# Designing a nanobody against a secretion system sorting domain

The target is a secretion system C-terminal sorting domain-containing protein from the Bacteroidota/Chlorobiota group.

Target sequence: MNFSLPEDGKVKVIIYDILGREVKRLINSEFRSAGRYTVEFNGAGLPSGVYFYKLVAGKFFQTKRMVLIK

Starting nanobody, numbered sequentially rather than by an antibody scheme: QVQLQESGGGLVQAGGSLRLSCAASERLSSFVLMGWFRQAPGREREFLAQINISDGSTYYAESVKDRTTISRDNAKNTVYLEMNNLNADDTGIYFCAAVRRGGYDSDELYDYWGQGTQVTVSS

Structure prediction before any mutation:
């Protein structure tokens, strides 16, 4: 998945299952410079289905639905 | 900012049904997801049902899926929970929760919660 940071800052990317439980942290409060990023979601060990990712980077927030097909 | 207000709780006889409402202070199209949870005294909060606002798809906890329905009324900015064949284990405070487009800084998926409505199943 891709995202853009408008400013330098710490980034969190958390994956949740359909029940809202955290299943993985792809980025856990790591510093990133402003720019464009790609983060791979490796679904190994997770069943096919619907998941959500939540991005937090300073004042920038994004929550989106995604489907894991294996 | 976002306010969720549950209603429809109260005393219900065993074998009966409940229908709860969750009125949002914004149009439902402002949300990604809405869901229902409950919590009995001394127990962890339990997921019951959720609805995806974009496509209307629903998902239910396995323990209640055979007697539970989540639905919505976009014109009233309201999401409903119906549950049939109630028993004493269904007693608790029922909460509505939402994920808003545009987000909120937290480590939990659901950003906003109502204050809850008490449901008590007698006998």
């Amino acid at each position: 998945m891709n995202f853009s940071l408008p400013e330098d800052g710490k980034v969190k990317v958390i994956i949740y299952d359909i029940l809202g439980r955290e299943v993985k942290r792809l980025i856990n409060s790591e510093f990133r410079s402003a720019g464009r990023y790609t983060v791979e979601f490796n679904g190994a060990g997770l069943p096919s289905g619907v998941y959500f990712y939540k991005l937090v980077a300073g004042k920038f927030f994004q929550t989106k639905r995604m489907v894991l097909i294996k | 900012q976002v306010q969720l207000q549950e209603s429809g709780g109260g005393l219900v006889q065993a074998g009966g049904s409940l229908r709860l409402s969750c009125a949002a202070s914004e149009r439902l199209s402002s949300f990604v997801l809405m869901g229902w949870f409950r919590q009995a005294p001394g127990r962890e909060r339990e997921f019951l049902a959720q609805i995806n606002i974009s496509d209307g798809s629903t998902y239910y906890a396995e323990s209640v899926k055979d007697r539970t329905t989540i639905s919505r009324d976009n014109a009233k900015n309201t999401v409903y929970l119906e549950m049939n064949n109630l028993n004493a284990d269904d007693t608790g405070i029922y909460f509505c929760a939402a994920v808003r487009r545009g987000g909120y800084d937290s480590d939990e998926l659901y950003d906003y919660w109502g204050q809850g409505t008490q449901v008590t199943v007698s006998s």

All structures and binding effects here are predicted by computation, not measured in a laboratory.

## CDR2 and CDR3 against the target's strands and loop

The first round swaps the binder's tyrosine 59 to phenylalanine, glycine 102 to leucine, aspartate 105 to serine and aspartate 111 to glutamate. On the target, Tyr59 rests against Ile18, Gly102 grazes Phe61, Asp105 pairs with Lys12 and touches Val56, and Asp111 pairs with Lys54. Do these swaps weaken predicted binding?

Yes. No reliable binding pose emerges, and no single swap can be blamed. The starting design remains the parent sequence, on which each round builds until a variant improves on it.

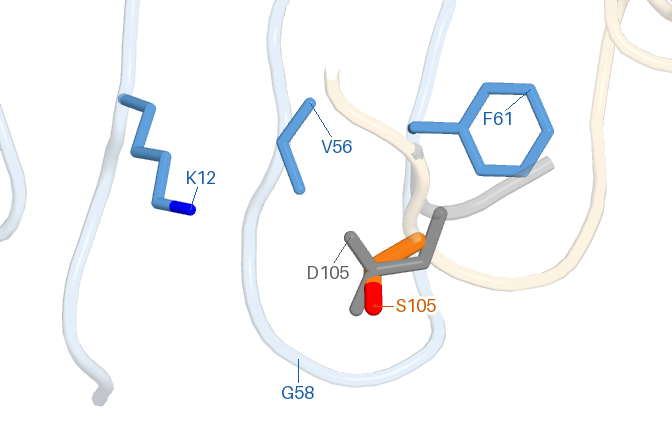
Aspartate 105 to serine, with the old side chain gray, the new one orange and the target's Lys12, Val56 and Phe61 blue. Only one of the repeated predictions is pictured each time, with dashes for its possible hydrogen bonds; the description keeps to bonds found in a majority of the models.

Tyr59 sits against the target's Ile18, while the binder's Ser106 and Glu108 hydrogen-bond to the target's Lys54. With tyrosine 59 to valine, serine 106 to methionine and glutamate 108 to aspartate, is the variant better, worse or the same?

Worse, by prediction. Its placement is uncertain, which leaves the cause open.

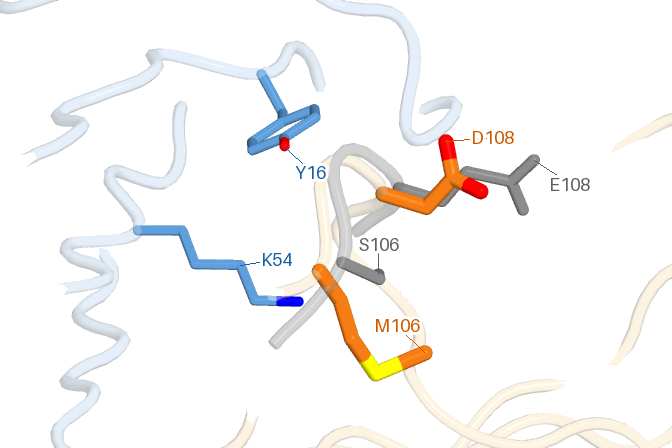
Serine 106 to methionine and glutamate 108 to aspartate, beside the target's Tyr16 and Lys54.

The binder's Leu109 nestles against the target's Tyr16, Gly20 and Phe52. What do leucine 109 to glycine, tyrosine 59 to histidine and aspartate 111 to histidine do to affinity, given that the latter two positions meet the target's Ile18 and Lys54?

They reduce predicted affinity, and no dependable pose results. Removing both a hydrophobic side chain and a salt-bridging charge is a plausible cause.

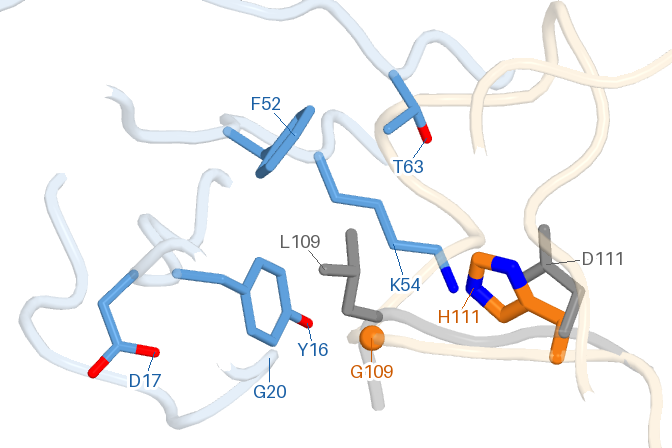
Leucine 109 to glycine and aspartate 111 to histidine, overlaid on the parent's pose near the target's Tyr16, Phe52 and Lys54.

## The middle of CDR3 and its surroundings

Serine 106 to alanine removes a hydroxyl from a residue that hydrogen-bonds to the target's Lys54. Does that make a weaker binder?

No, just an equivalent one in the prediction, so the parent stays. Ala106 lies against the target's Lys54 and Val56 and makes a backbone hydrogen bond to Tyr16. Contacts elsewhere shift both ways, and the hydroxyl appears dispensable.

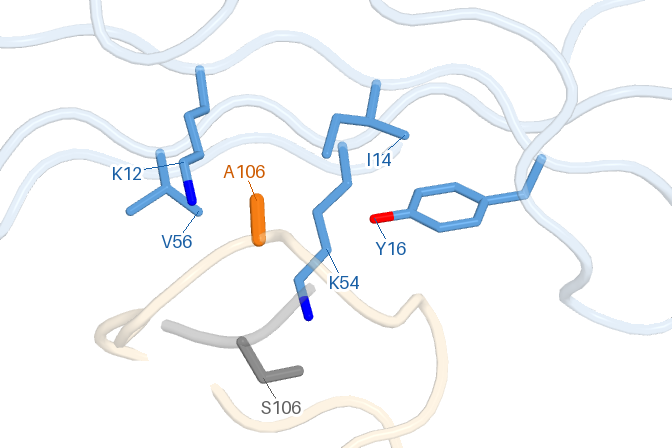
Serine 106 to alanine, among the target's Tyr16, Lys54 and Val56.

The binder's Gly103 only brushes the target's Phe61. Is glycine 103 to glutamate better, worse or the same?

It is predicted to be worse, with no settled pose. So slight a contact does not explain the loss, though glycine's flexibility may matter in this version of the loop.

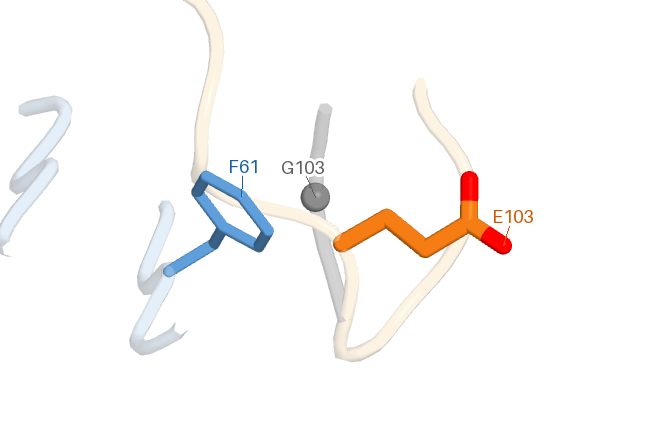
Glycine 103 to glutamate, overlaid on the parent's pose beside the target's Phe61.

The next round combines serine 57 to asparagine, aspartate 107 to tryptophan, glutamate 108 to aspartate and leucine 109 to glycine. On the target, Ser57 skims Arg65, Asp107 forms salt bridges with Lys12 and Arg25, Glu108 bonds through its backbone to Lys54, and Leu109 covers Tyr16, Gly20 and Phe52. What happens to affinity?

Predicted affinity falls, and the binder cannot be placed reliably. Tryptophan cannot replace aspartate's charge pairing, but the lost leucine could matter as much.

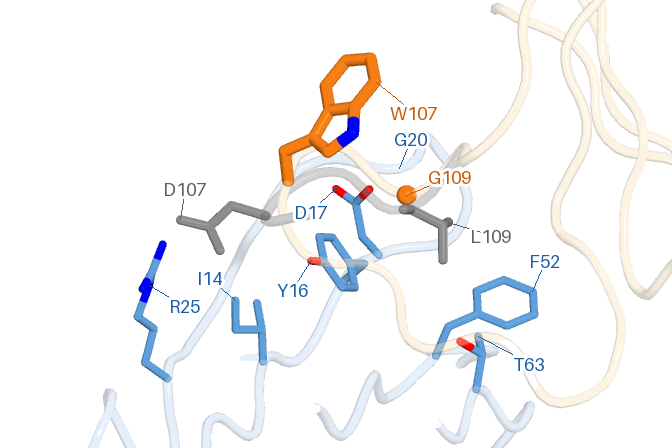
Aspartate 107 to tryptophan and leucine 109 to glycine, overlaid on the parent's pose near the target's Tyr16, Arg25 and Phe52.

Does leucine 109 to tyrosine, alone at that patch of the target's Tyr16, Gly20 and Phe52, weaken binding?

Yes, binding is predicted to weaken, with no trustworthy pose. The site probably suits leucine's size and branched shape better than a long, polar-tipped ring.

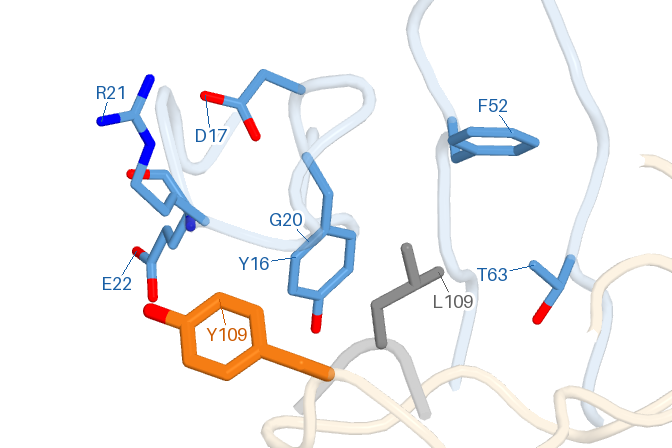
Leucine 109 to tyrosine, overlaid on the parent's pose by the target's Tyr16, Gly20 and Phe52.

The binder's Leu28 in CDR1 makes no lasting contact, whereas Ser106 and Glu108 bond to the target's Lys54. How does a variant with leucine 28 to isoleucine, serine 106 to proline and glutamate 108 to valine compare?

It is predicted to bind about the same and is set aside. Ile28 still has no steady partner. Pro106 touches the target's Val56 and bonds through its backbone to Tyr16, while Val108's backbone bonds to Tyr16 and Lys54. Main-chain bonding likely explains why such different side chains are tolerated.

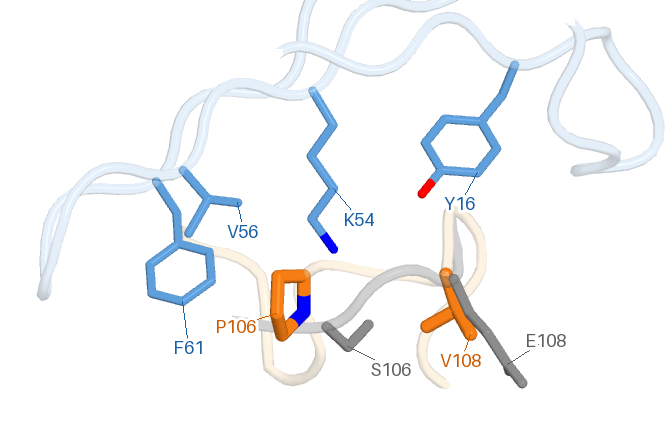
Serine 106 to proline and glutamate 108 to valine, near the target's Tyr16, Lys54 and Val56.

The binder's Tyr104 lightly touches the target's Lys54 and Phe61. What does tyrosine 104 to serine do to affinity?

It leaves predicted affinity about level, and the parent stands. Ser104 hydrogen-bonds to the target's Lys54, but the binder's Asp105 loses hold of the target's Lys12 and Val56. These changes may cancel.

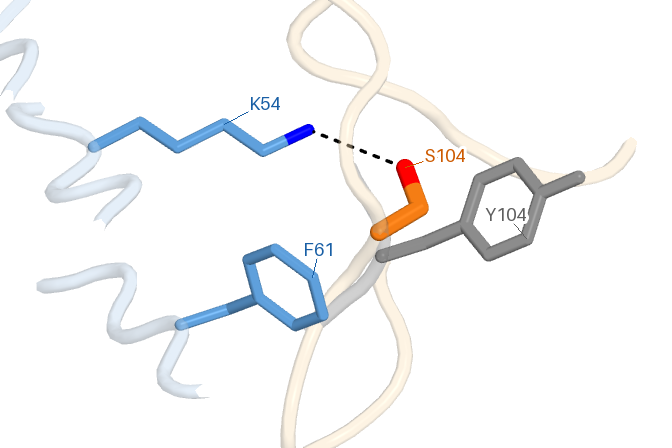
Tyrosine 104 to serine, beside the target's Lys54 and Phe61.

Do serine 57 to asparagine, aspartate 105 to glutamine and glutamate 108 to tryptophan weaken binding? The old residues respectively graze the target's Arg65, pair with its Lys12 and make a backbone bond to its Lys54.

Yes, the prediction is weaker and the pose unresolved. Lost charge or added bulk could be responsible.

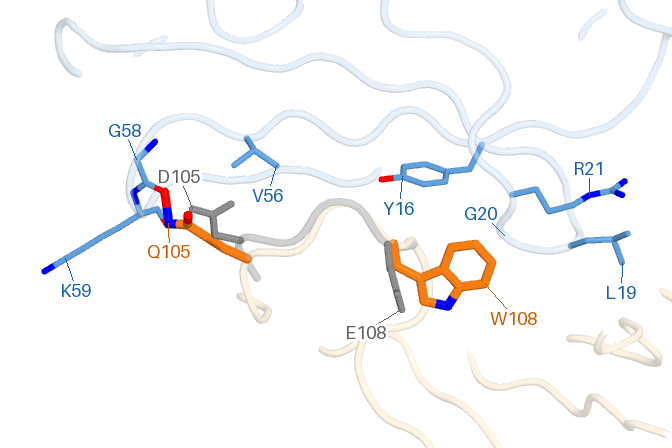
Aspartate 105 to glutamine and glutamate 108 to tryptophan, with the target's Tyr16, Leu19 and Val56.

On the target, Phe52 meets the binder's Leu33, Ile18 meets Tyr59, Thr63 meets Val99 and Lys54 meets Glu108. Is the combination of leucine 33 to proline, tyrosine 59 to alanine, valine 99 to lysine and glutamate 108 to serine better, worse or the same?

Worse in the model, with no convincing pose. Several packing residues change at once, and lysine brings positive charge toward an already basic surface, so either could contribute.

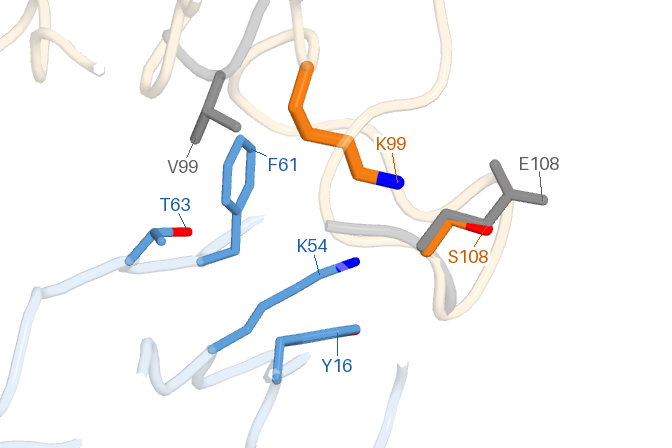
Glutamate 108 to serine and valine 99 to lysine, near the target's Lys54 and Thr63.

## Around the target's Ile18, Phe52, Lys54 and Arg65

The binder's Ser57 in CDR2 scarcely reaches the target's Arg65. What does serine 57 to tryptophan do to affinity?

It raises predicted affinity, and this variant becomes the parent sequence. Trp57 lies against the target's Ile18, Val50 and Arg65. Its broad ring probably covers hydrophobic surface that serine leaves exposed.

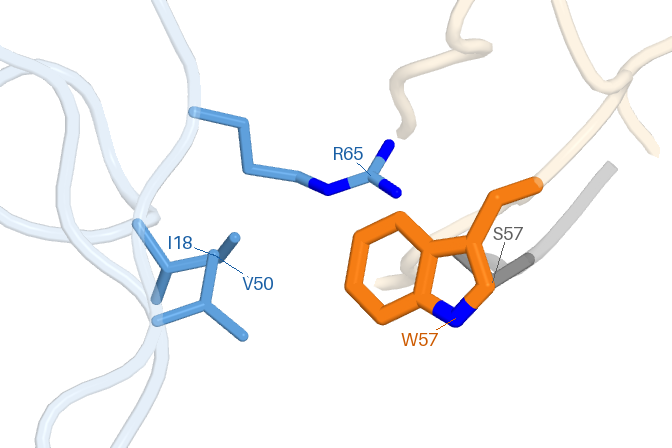
Serine 57 to tryptophan, with the target's Ile18, Val50 and Arg65.

In this parent, Tyr104 and Ser106 bond to the target's Lys54, and Leu109 still rests on its Tyr16, Gly20 and Phe52. Do tyrosine 104 to leucine, serine 106 to asparagine and leucine 109 to valine weaken binding?

Yes, predicted binding is far weaker, and no clear pose is found. Valine may be too short to fill leucine's place, though the other swaps could share the blame.

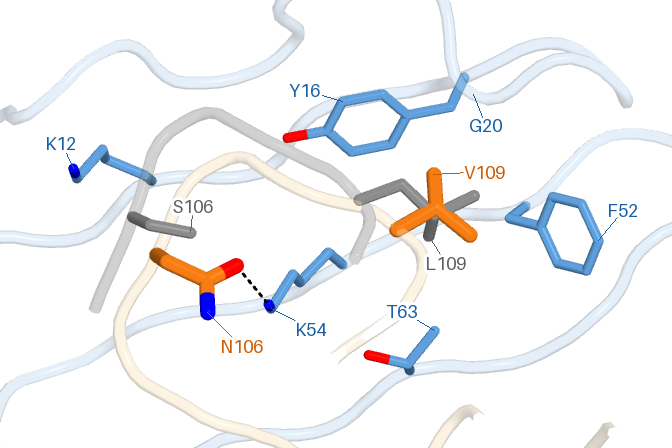
Leucine 109 to valine and serine 106 to asparagine, near the target's Tyr16, Phe52 and Lys54.

Trp57 spans the target's Ile18, Val50 and Arg65. Is tryptophan 57 to tyrosine better, worse or the same?

Worse, as predicted, so tryptophan stays. Tyr57 keeps only the contact with Arg65, suggesting that the larger ring is needed to reach the hydrophobic residues.

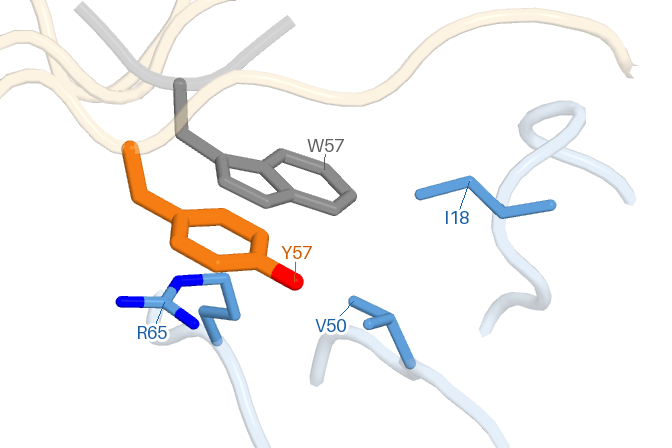
Tryptophan 57 to tyrosine, with the target's Ile18, Val50 and Arg65.

The binder's Gln50 bonds to the backbone of the target's Ile18 and touches Phe52, while Val99 meets the target's Thr63 and Leu109 fills its usual patch. What do glutamine 50 to histidine, valine 99 to asparagine and leucine 109 to tyrosine do to affinity?

They sharply reduce predicted affinity, leaving the pose in doubt. Tyr109 is a likely contributor, since it was unfavorable alone.

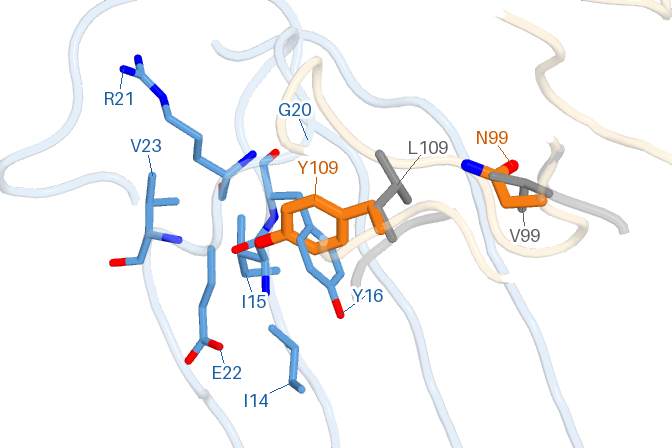
Leucine 109 to tyrosine and valine 99 to asparagine, overlaid on the parent's pose near the target's Tyr16 and Gly20.

Glu108 holds the target's Lys54 through a backbone hydrogen bond. Does glutamate 108 to tyrosine weaken binding?

Yes, it is predicted to, and the parent is unchanged. The backbone bond survives, so the contacts do not explain the drop. Bulk seems a likelier cause than lost charge, since valine was tolerated here alongside other swaps.

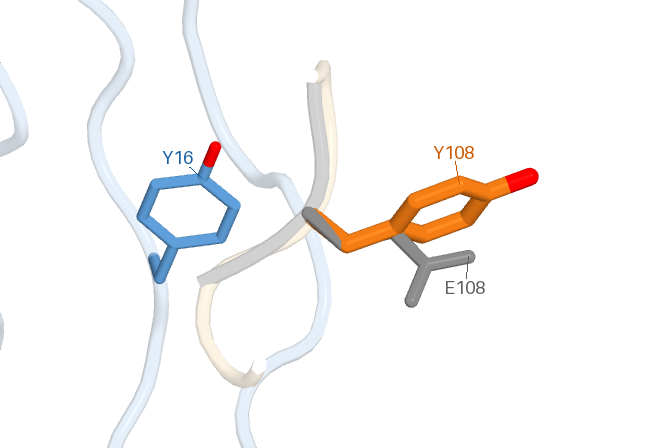
Glutamate 108 to tyrosine, beside the target's Tyr16.

The binder's Asn52 leans on the target's Arg65, and Ser106 and Glu108 bond to its Lys54. How do asparagine 52 to aspartate, serine 106 to alanine and glutamate 108 to valine compare with the parent?

Predicted binding is about the same, so they are not carried forward. Asp52 forms a salt bridge with the target's Arg65, Ala106 touches Lys12 and Val56, and both Ala106 and Val108 make backbone bonds to Tyr16. Lost packing by the binder's Asp105 and Asp107 may offset these gains.

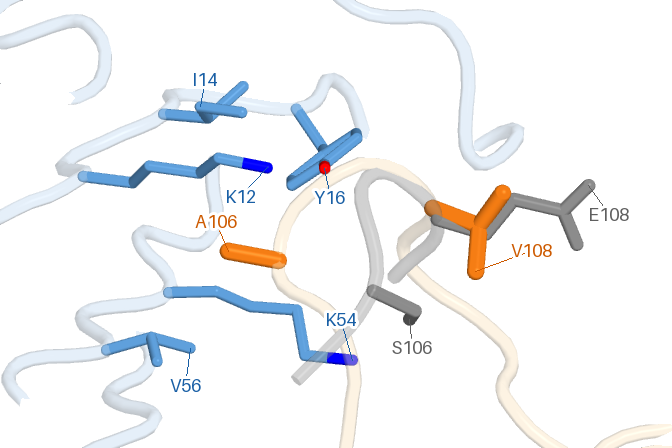
Serine 106 to alanine and glutamate 108 to valine, among the target's Lys12, Tyr16, Lys54 and Val56.

Leucine 33 to phenylalanine, where CDR1 touches the target's Phe52, now joins asparagine 52 to aspartate and serine 106 to alanine, at the contacts with the target's Arg65 and Lys54. What happens to affinity?

Predicted affinity rises, giving a new parent sequence. Phe33 extends across the target's Phe52, Thr63, Lys64 and Arg65, while Asp52 and Ala106 behave as in the previous round. That comparison points toward the wider aromatic contact without isolating it, because position 108 also differs.

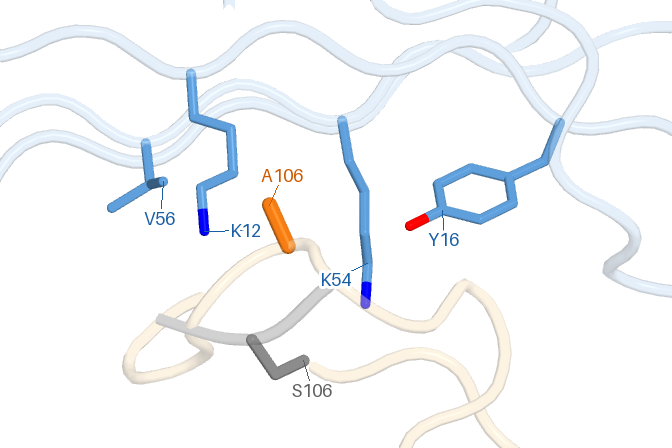
Serine 106 to alanine, with the target's Lys12, Tyr16, Lys54 and Val56.

On the target, Gln50 now touches Phe52 and Gly103 brushes Phe61. Tyr104 lies against Lys54, Val56 and Phe61 and hydrogen-bonds to Leu55, Gln62 and Thr63, while Glu108's backbone bonds to Tyr16 and Lys54. Do glutamine 50 to leucine, glycine 103 to glutamate, tyrosine 104 to serine and glutamate 108 to valine weaken binding?

No, predicted binding is stronger, and all are kept. Leu50 offers the target's Phe52 a nonpolar partner, Glu103 lies against Phe61, Ser104 bonds to Lys54, and Val108 retains the backbone bonds. The contacts do not clearly explain the gain. Glu103 was unfavorable alone in the starting design, so its effect seems to depend on its neighbors.

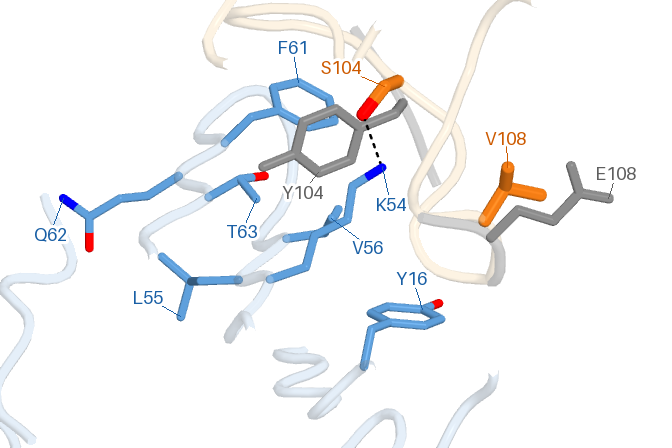
Tyrosine 104 to serine and glutamate 108 to valine, near the target's Tyr16, Lys54 and Phe61.

## The whole interface

This last variant is the best overall, predicted to bind far better than the start and with a confidently modelled interface.

Final sequence: QVQLQESGGGLVQAGGSLRLSCAASERLSSFVFMGWFRQAPGREREFLALIDISDGWTYYAESVKDRTTISRDNAKNTVYLEMNNLNADDTGIYFCAAVRRGESDADVLYDYWGQGTQVTVSS

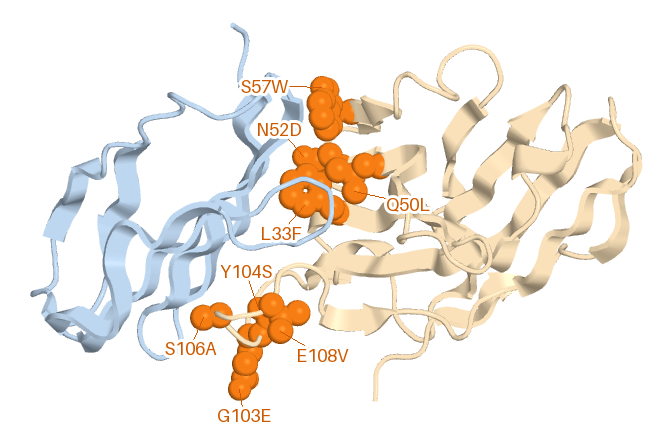
The final complex, with the target pale blue, the binder pale orange and side chains that differ from the start as orange spheres.

The predictions favor hydrophobic cover for the target's Ile18, Val50 and Phe52. Tryptophan at binder position 57 has the clearest support, with Phe33, Leu50 and Tyr59 completing that cover. In CDR3, they favor leucine at 109 against the target's Tyr16, Gly20 and Phe52, with the binder's Tyr110 against the Ile18 to Gly20 loop.

The favored design also matches the target's positive charges with aspartates: Asp52 and Asp55 to Arg65, Asp107 to Lys12 and Arg25, and Asp111 to Lys54. Binder positions 105, 106 and 108 make backbone bonds to the target's Tyr16 or Lys54, and compact side chains are accepted at 106 and 108.

The predictions argue against shrinking Trp57, replacing Leu109 or putting a large aromatic at 108. Variants that change Tyr59, Val99 or the CDR3 aspartates also fare poorly, though only ever alongside other swaps.